Target: DUF3558 domain-containing protein from Nocardia wallacei

Target sequence: MLAVAMAAVGCETSTVTEPPPGPPTSTALPVPPGPGPWTPAEVREYPCAVLSAEEIVRFGLDPHDVDATPGRQCGWEALTRPGDLDGHHFLYFRPDSQVRYPDEIRPPDPPDLPETEIEIGGRRALLKPVPRADDRNGACVVRVWVPSGGSFEFQVRAGSAFIGVDWDVCARTIEVATAVSAHLR

Starting binder sequence: MSAFEEHKAFIKEQAKRADSRNYRNLIFEIDERFYEIYQQFSPEEVEEAKALMREAFKAIRKLR

Predicted complex (target, then binder):
Amino acid sequence: MLAVAMAAVGCETSTVTEPPPGPPTSTALPVPPGPGPWTPAEVREYPCAVLSAEEIVRFGLDPHDVDATPGRQCGWEALTRPGDLDGHHFLYFRPDSQVRYPDEIRPPDPPDLPETEIEIGGRRALLKPVPRADDRNGACVVRVWVPSGGSFEFQVRAGSAFIGVDWDVCARTIEVATAVSAHLR
Amino acid sequence: MSAFEEHKAFIKEQAKRADSRNYRNLIFEIDERFYEIYQQFSPEEVEEAKALMREAFKAIRKLR
């Protein structure tokens, strides 16, 4: 192998001065002042900072394809590898400094699915399965209330690779939202 | 034309429009449309559509 030796030197002259096109990276995204944890208001303009680089890798999120909308949300895709549909899904984080925990959790009007009260990182949360077309596991949303009095919403939307596949989209939603919750106060 | 053939044509049309600014939206739109119509497909057509979408998304992402 090494004998190739080549020492690829053959390409040295043309490539030496020009780096490859710069990928978008999480290191180029603006970050909130100060370290976490943040209130929802503090992270609102920097929503993609809510997950660390290590968490991006752990959750299989694409660090080069982060869809930041300052003041509103961060979006990610999860893929097993580029161009692969296996495991493809979309994730969204939406900080919200003004939404308060409801006084009562009312049953939904049919055909809507009921919200479920759960805990995420010891915090009150409402979990809502969201059917897509006839797929009851098509999406899931959780809203988590943080001690500062604000909240955040985390959503997972299954990619079409999951059509006909028994996948617990709400378990995935809870998994990633738990990590997000640890970075907020 | 069947829903499957219509989706195959849709994939081709969106892939022609792909560029470094719209590729995320095109991937999302193709995936979303498939979710809306896949129940009109036979099981074999569903698997074939998934395979076509894999190839299209791979090509579209090269434009990132």

No laboratory measurements were used here; the structures and the effects on binding are all computational predictions.

### Variant 1: F57L

Q: The starting binder serves as the first reference, the design each variant is compared with. Its F57, on helix 3, packs against the target's L85, in a loop, and H88, on a strand. Assume F57L were introduced. Is binding to the target predicted to drop?

A: No, it's predicted to stay level, and the reference keeps F57. In the model, L57 makes only slight contact with the target's L85 and none with H88. Leucine is still hydrophobic, which may be enough here; the aromatic ring doesn't appear to be essential.

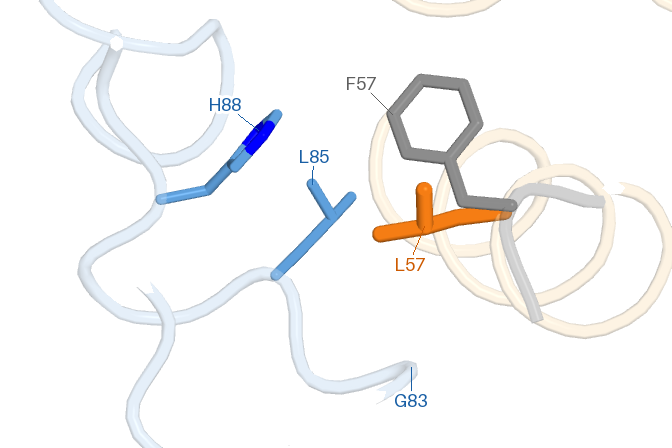
Close-up of F57L, with the old side chain in gray, the new one in orange and the target's G83, L85 and H88 in blue. The close-ups each come from a single predicted structure, whose polar contacts are dashed; the text follows the consensus of the predictions, so the two can differ.

### Variant 2: Q39N

Q: On helix 2 of the binder, Q39 hydrogen-bonds to the target's loop residue D134 and packs against it. Suppose Q39N were present. Would this binder become a poorer binder of the target?

A: No, it's predicted to be about as good as before, so the reference is unchanged. N39 keeps the amide group but is shorter, and it only grazes D134. Two contacts elsewhere also go: the binder's Y35 with the target's A158, and the binder's K58 with G83. Since the prediction holds level anyway, the hydrogen bond to D134 probably contributes little.

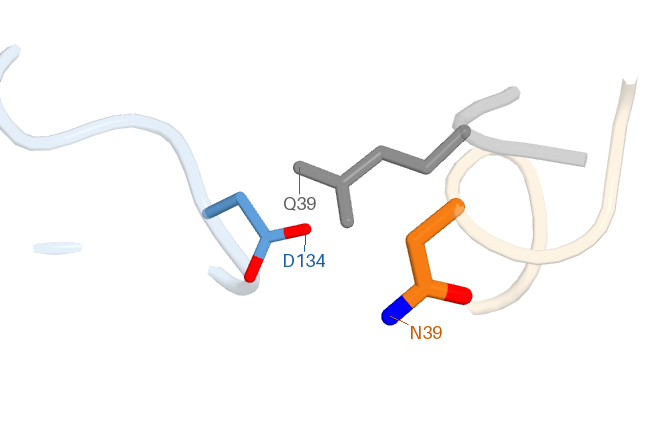
Close-up of Q39N beside the target's D134.

### Variant 3: F28M

Q: The binder's F28, on helix 2, lies against two strand residues of the target, F90 and R157. Does F28M disrupt the binder's association with the target?

A: Yes, association is predicted to be disrupted, and the reference retains F28. M28 still packs against the target's F90 but loses R157. Methionine is hydrophobic but not aromatic, so the likely loss is the ring, which can lie against both F90 and the charged R157.

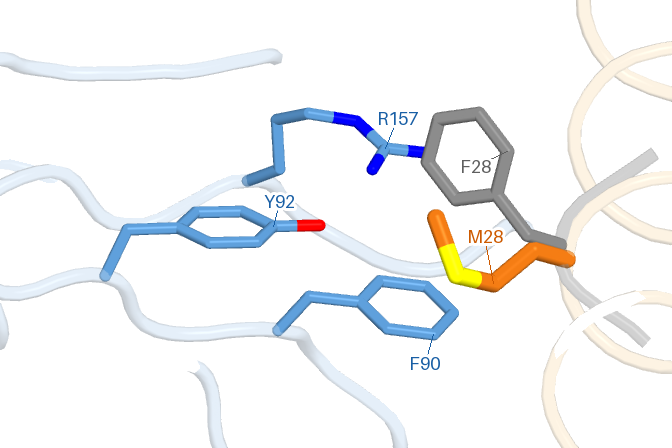
Close-up of F28M near the target's F90, Y92 and R157.

### Variant 4: R17E

Q: R17 is on helix 1 of the binder and has no steady contact with the target. The mutation reverses its charge. I hope you don't mind my asking, but does R17E reduce how well the binder holds onto the target?

A: No, the hold is predicted to be unaffected, and the reference stays as it was. E17 doesn't touch the target either. The model does lose the binder's Y35 contact with A158 and its K58 contact with G83, the same pair that goes missing with Q39N, again without a predicted cost. The simplest inference is that position 17 is too far from the target for its charge to matter much.

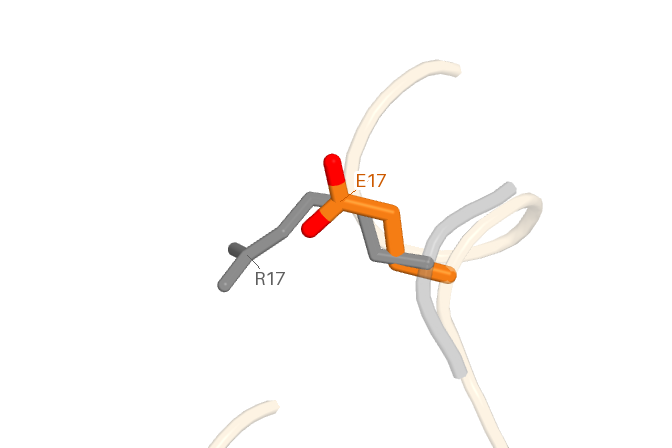
Close-up of R17E, where no target residue is close enough to be drawn.

### Variant 5: D31T

Q: The binder's D31, in the middle of helix 2, packs against the target's F90, G159 and S160. It also hydrogen-bonds to S160, both to its side chain and to its backbone. Is binding gained or reduced with D31T?

A: Reduced, and by a large margin, according to the prediction; D31 stays in the reference. T31 packs only against the target's G159, and both hydrogen bonds to S160 are gone. Around it, the binder's Y35 loses its hydrogen bond to D135 and its contact with S160, and F57 loses H88. Threonine is smaller than aspartate and has no charge, which probably leaves it a poor replacement here.

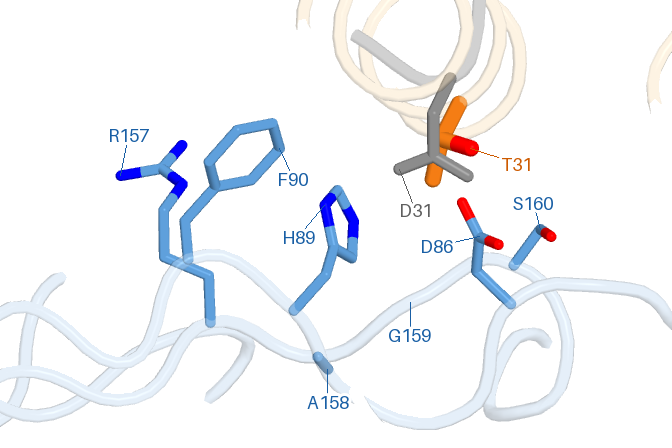
Close-up of D31T among target residues that include F90, R157, G159 and S160.

### Variant 6: R24Y, E32Y and Y35D

Q: Three mutations on the binder's helix 2 come together. R24 forms a salt bridge with the target's D65, hydrogen-bonds to the backbone of V66 and packs against D67. E32 forms salt bridges with R132 and R157. Y35 packs across a broad patch, R132, D135, G138, A158, G159, S160 and I163, and hydrogen-bonds to D135. Would it be possible for you to tell me how binding shifts, if at all, with the R24Y, E32Y and Y35D variant of this binder?

A: It is predicted to shift far downward, and none of the three is carried forward. Y24 finds new partners in the target's D67, G75, W76 and E77, with a hydrogen bond to the backbone of W76. Y32 packs against P107 and R157. D35 reaches only R132, through a salt bridge. The likely problem is that two charged partners and one broad aromatic surface vanish at once, though the variant can't show which matters most.

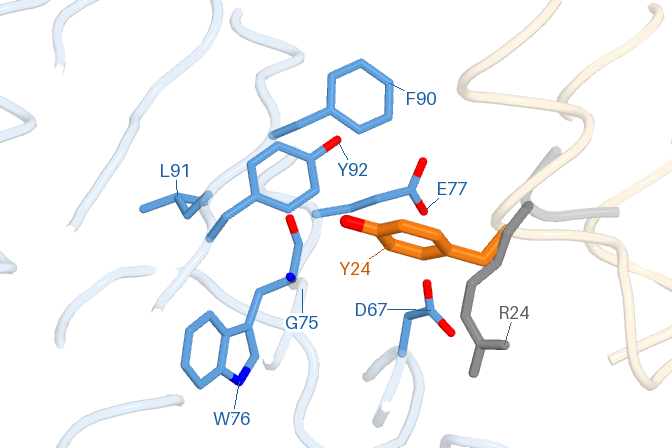
Close-up of R24Y near target residues that include D67, G75, W76 and E77.

### Variant 7: F34Y

Q: The binder's F34, on helix 2, packs against the target's S160, at a helix, and I163, in a loop. Assume F34Y were introduced. Is binding to the target predicted to drop?

A: Yes, it's predicted to drop, and F34 remains in the reference. Y34 keeps S160 but loses I163. Nearby, the binder's Y35 gives up D135 and A158, and Q39 no longer packs against D134. Tyrosine adds a polar hydroxyl group, which probably suits a site beside the hydrophobic I163 less well.

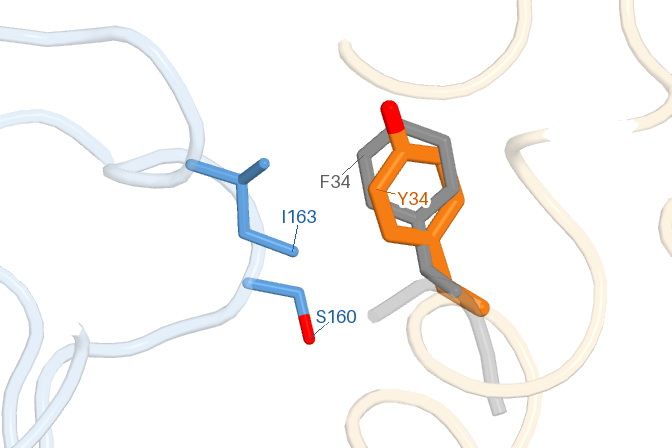
Close-up of F34Y with the target's S160 and I163.

### Variant 8: D31F, R61N and R64N

Q: D31 has the S160 hydrogen bonds already described. On the binder's helix 3, R61 forms a salt bridge with the target's E77, packs against L79 and hydrogen-bonds to H88. R64, in the loop at the end of the chain, forms a salt bridge with D62 and packs against D65. Suppose D31F, R61N and R64N were present. Would this binder become a poorer binder of the target?

A: Yes, a much poorer one, by prediction, and the reference is kept. The modelling doesn't settle on a dependable placement for this variant, so its new contacts can't be read. All three mutations remove a charge, two of them from arginines facing acidic target residues, which is a plausible cause; their separate shares remain unknown.

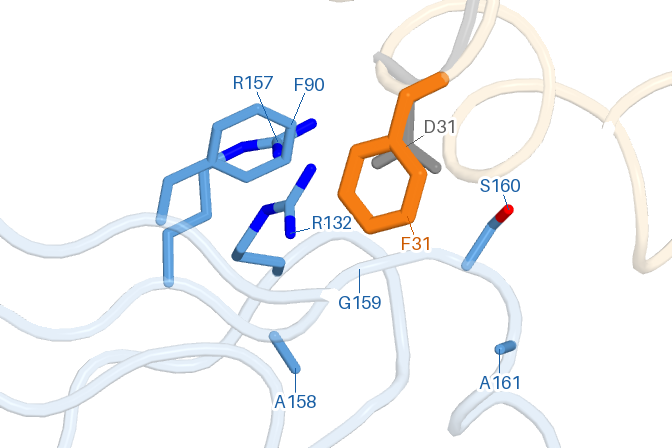
Close-up of D31F, laid onto the earlier design's pose, near target residues that include F90, R157, G159 and S160.

### Variant 9: R24Y, D31V and K58Q

Q: In the reference, the binder's R24 engages the target's D65, V66 and D67, D31 engages F90, G159 and S160, and K58, on helix 3, packs against G83. Do R24Y, D31V and K58Q together disrupt the binder's association with the target?

A: Yes, association is predicted to be strongly disrupted, and the reference doesn't change. Once more there is no reliable modelled pose from which to read contacts. Valine can't form the side-chain hydrogen bonds that D31 makes with S160, so its loss probably contributes, but the three mutations aren't separated.

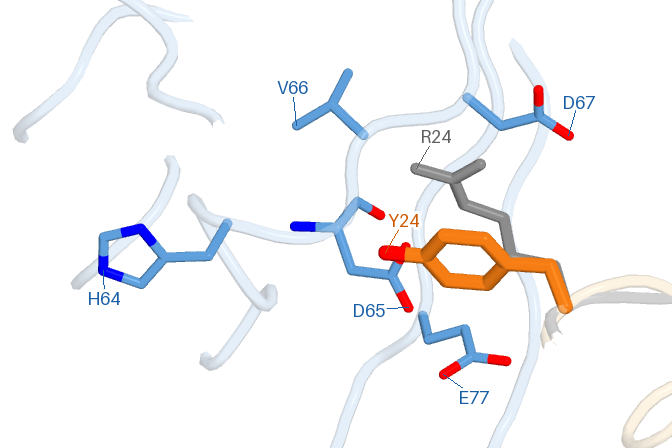
Close-up of R24Y, laid onto the earlier design's pose, near the target's H64, D65, V66, D67 and E77.

### Variant 10: F28Y, E32K and R61K

Q: The binder's F28 packs against the target's F90 and R157, E32 forms salt bridges with R132 and R157, and R61 pairs with E77 while also touching L79 and H88. I hope you don't mind my asking, but does combining F28Y, E32K and R61K reduce how well the binder holds onto the target?

A: Yes, the hold is predicted to be reduced, and all three original residues stay. Y28 packs against R157 but not F90. K32 has no steady contact. K61 does well on paper, with salt bridges to D62, D65 and E77, while the binder's R24 loses its own to D65. A likely contributor is E32K, which puts a positive charge where the target presents two arginines.

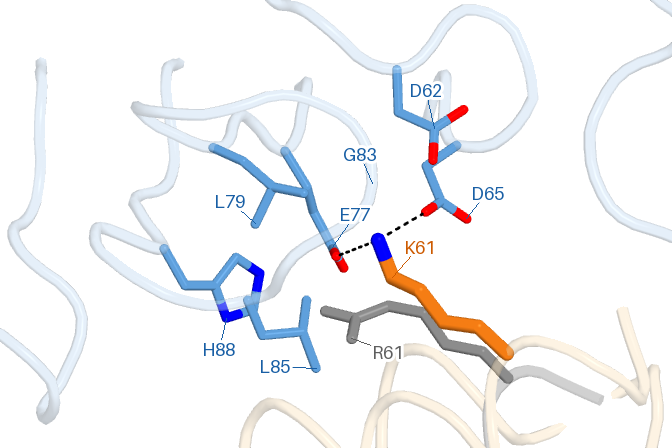
Close-up of R61K near target residues that include D62, D65, E77 and H88.

### Variant 11: Y35W

Q: The binder's Y35 packs against the target's R132, D135, G138, A158, G159, S160 and I163, and hydrogen-bonds to D135. Is binding gained or reduced with Y35W?

A: Gained, according to the prediction, so Y35W is carried forward and the reference now has W35. The tryptophan packs against the same seven target residues. It trades the hydrogen bond to D135 for one to the backbone of A158. Elsewhere, the binder's R64 gains contact with H64, and Q39 stops packing against D134. Tryptophan's larger aromatic surface probably suits this broad patch.

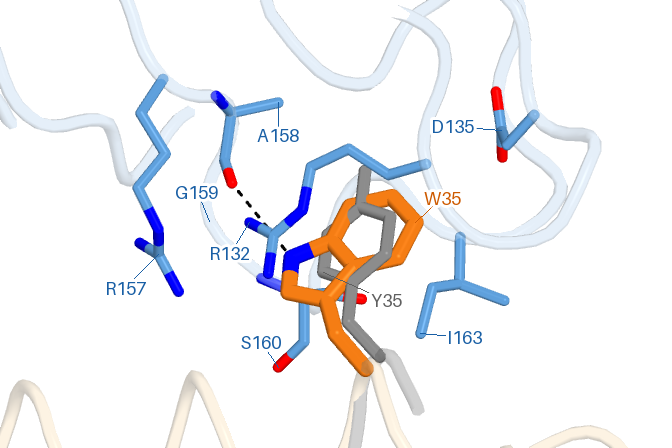
Close-up of Y35W among target residues that include R132, D135, A158, S160 and I163.

### Variant 12: F28D, D31I and Q39R

Q: In the new reference, F28 still packs against the target's F90 and R157. D31 now forms a salt bridge with R157 as well as its hydrogen bonds to S160, and Q39 hydrogen-bonds to the backbone of A133. Would it be possible for you to tell me how binding shifts, if at all, with the F28D, D31I and Q39R variant of this binder?

A: It is predicted to shift far downward, and the reference with W35 stands. No trustworthy pose emerges, so the contacts can't explain the result directly. A reasonable inference is that polarity is reversed at two neighboring sites: a charge replaces the aromatic F28, and a hydrophobic side chain replaces the charged D31.

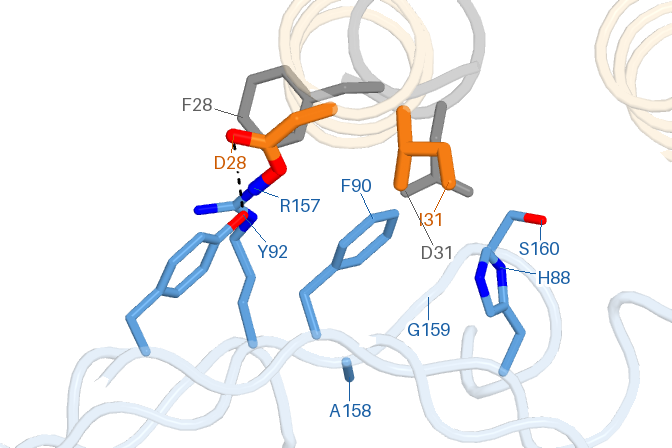
Close-up of D31I and F28D near target residues that include F90, R157, G159 and S160.

### Variant 13: F28S

Q: Here the binder's F28, packed against the target's F90 and R157, changes alone. Assume F28S were introduced. Is binding to the target predicted to drop?

A: Yes, it's predicted to drop, and F28 stays in the reference. S28 still touches F90 and hydrogen-bonds to R157, while the binder's I27 and D31 pick up contact with F90. The binder's R64 loses H64. Serine is small and polar, so the new hydrogen bond probably doesn't make up for the missing aromatic surface.

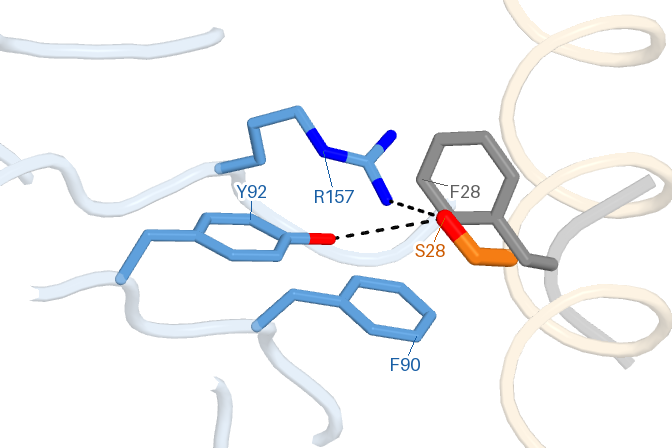
Close-up of F28S with the target's F90, Y92 and R157.

### Variant 14: R24E, F57Y and K58Y

Q: In the current reference, the binder's R24 packs against the target's D65 and hydrogen-bonds to the backbone of V66. F57 packs against L85 and H88, and K58 lightly touches G83. Suppose R24E, F57Y and K58Y were present. Would this binder become a poorer binder of the target?

A: Yes, a much poorer one is predicted, and none of these mutations is kept. Y57 and Y58 hold the same contacts as the residues they replace. E24 sits close to D65 with the same negative charge, and the hydrogen bond to V66 is gone. The binder's R61 gains a salt bridge with D62 but loses its hydrogen bond to H88. Repulsion between E24 and D65 is the likeliest cause, though the mutations come as a set.

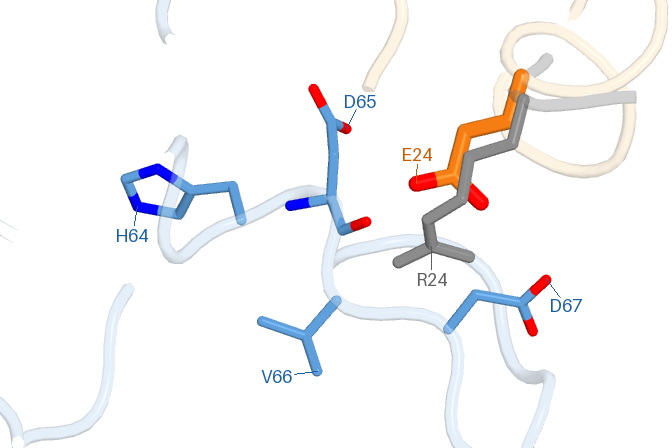
Close-up of R24E beside the target's H64, D65, V66 and D67.

### Variant 15: R24S

Q: The binder's R24, in contact with the target's D65 and the backbone of V66, now changes by itself. Does R24S disrupt the binder's association with the target?

A: Yes, association is predicted to be disrupted, and R24 remains. S24 makes only faint contact with D65 and E77. Serine is short and uncharged, so it probably can't replace a long, positive side chain facing acidic residues.

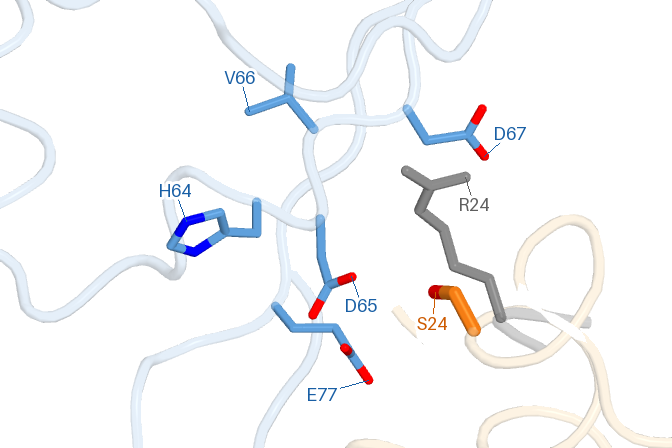
Close-up of R24S near the target's H64, D65, V66, D67 and E77.

### Variant 16: F34L, L52V and M53N

Q: The binder's F34 packs against the target's S160 and I163. On helix 3, L52 has no steady contact with the target, and M53 lightly touches L85 and S160. I hope you don't mind my asking, but does combining F34L, L52V and M53N reduce how well the binder holds onto the target?

A: No, the hold is predicted to become firmer, and all three mutations join W35 in the reference. L34 keeps both S160 and I163, N53 forms a hydrogen bond to S160, and V52 still makes no steady contact. The binder's R64 loses H64. The new hydrogen bond is a plausible source of the gain, but the variant doesn't isolate it.

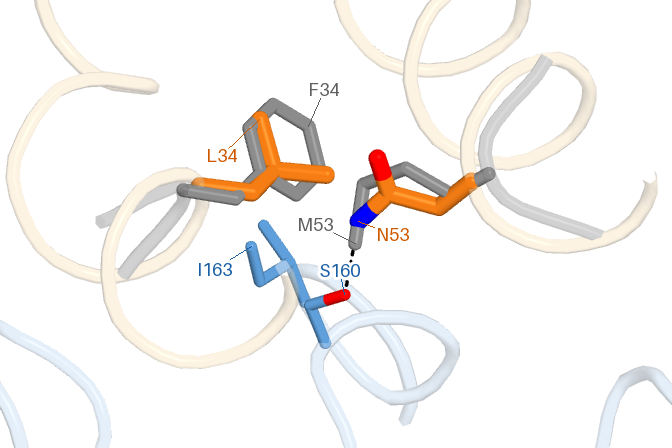
Close-up of F34L and M53N near the target's S160 and I163, with the old binder laid onto the new pose.

### The best design

The last reference is the overall best, predicted to bind far better than the starting binder. It carries F34L, Y35W, L52V and M53N.

Final binder sequence: MSAFEEHKAFIKEQAKRADSRNYRNLIFEIDERLWEIYQQFSPEEVEEAKAVNREAFKAIRKLR

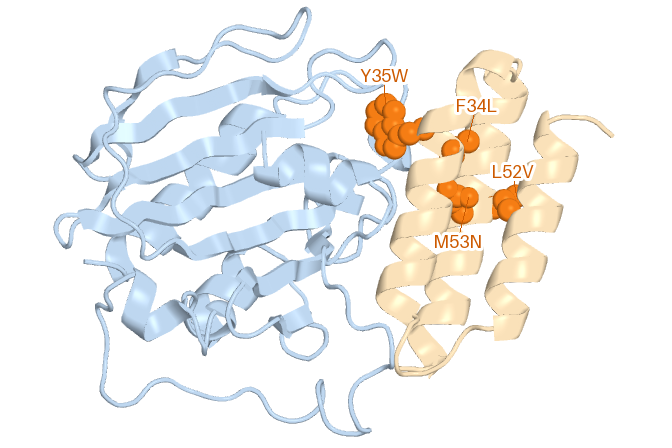
The whole final complex, with the target in pale blue, the binder in pale orange and the side chains that differ from the start as orange spheres.

### What this target wants from a binder

Q: Which binder positions carry the interface, and what does each one need?

A: The predictions favor a helix 2 that alternates charge with hydrophobic surface. Position 31 wants aspartate, for the target's S160 and R157: threonine alone is predicted to be very costly, and phenylalanine, valine and isoleucine appear only in variants that fare badly. Position 28 wants phenylalanine against F90 and R157, since methionine and serine each weaken predicted binding alone. Position 24 wants arginine near D65; serine is worse alone, and glutamate, tested only in a set, brings like charges together.

Position 35 favors a broad aromatic, with tryptophan ahead of tyrosine. Position 34 favors a purely hydrophobic side chain by S160 and I163: tyrosine is worse, while leucine appears in an improved set. Glutamate at 32 suits R132 and R157, though it is never tested alone. On helix 3, asparagine at 53 may help through S160, and arginines at 61 and 64 match the acidic E77, D62 and D65, but no variant isolates these positions.

Positions 17, 39 and 57 tolerate the single mutations tried. What to avoid, on these predictions, is losing the charge at 31 or 24, shrinking the aromatic at 28, or placing positive charge by the target's arginines or negative charge by its aspartates.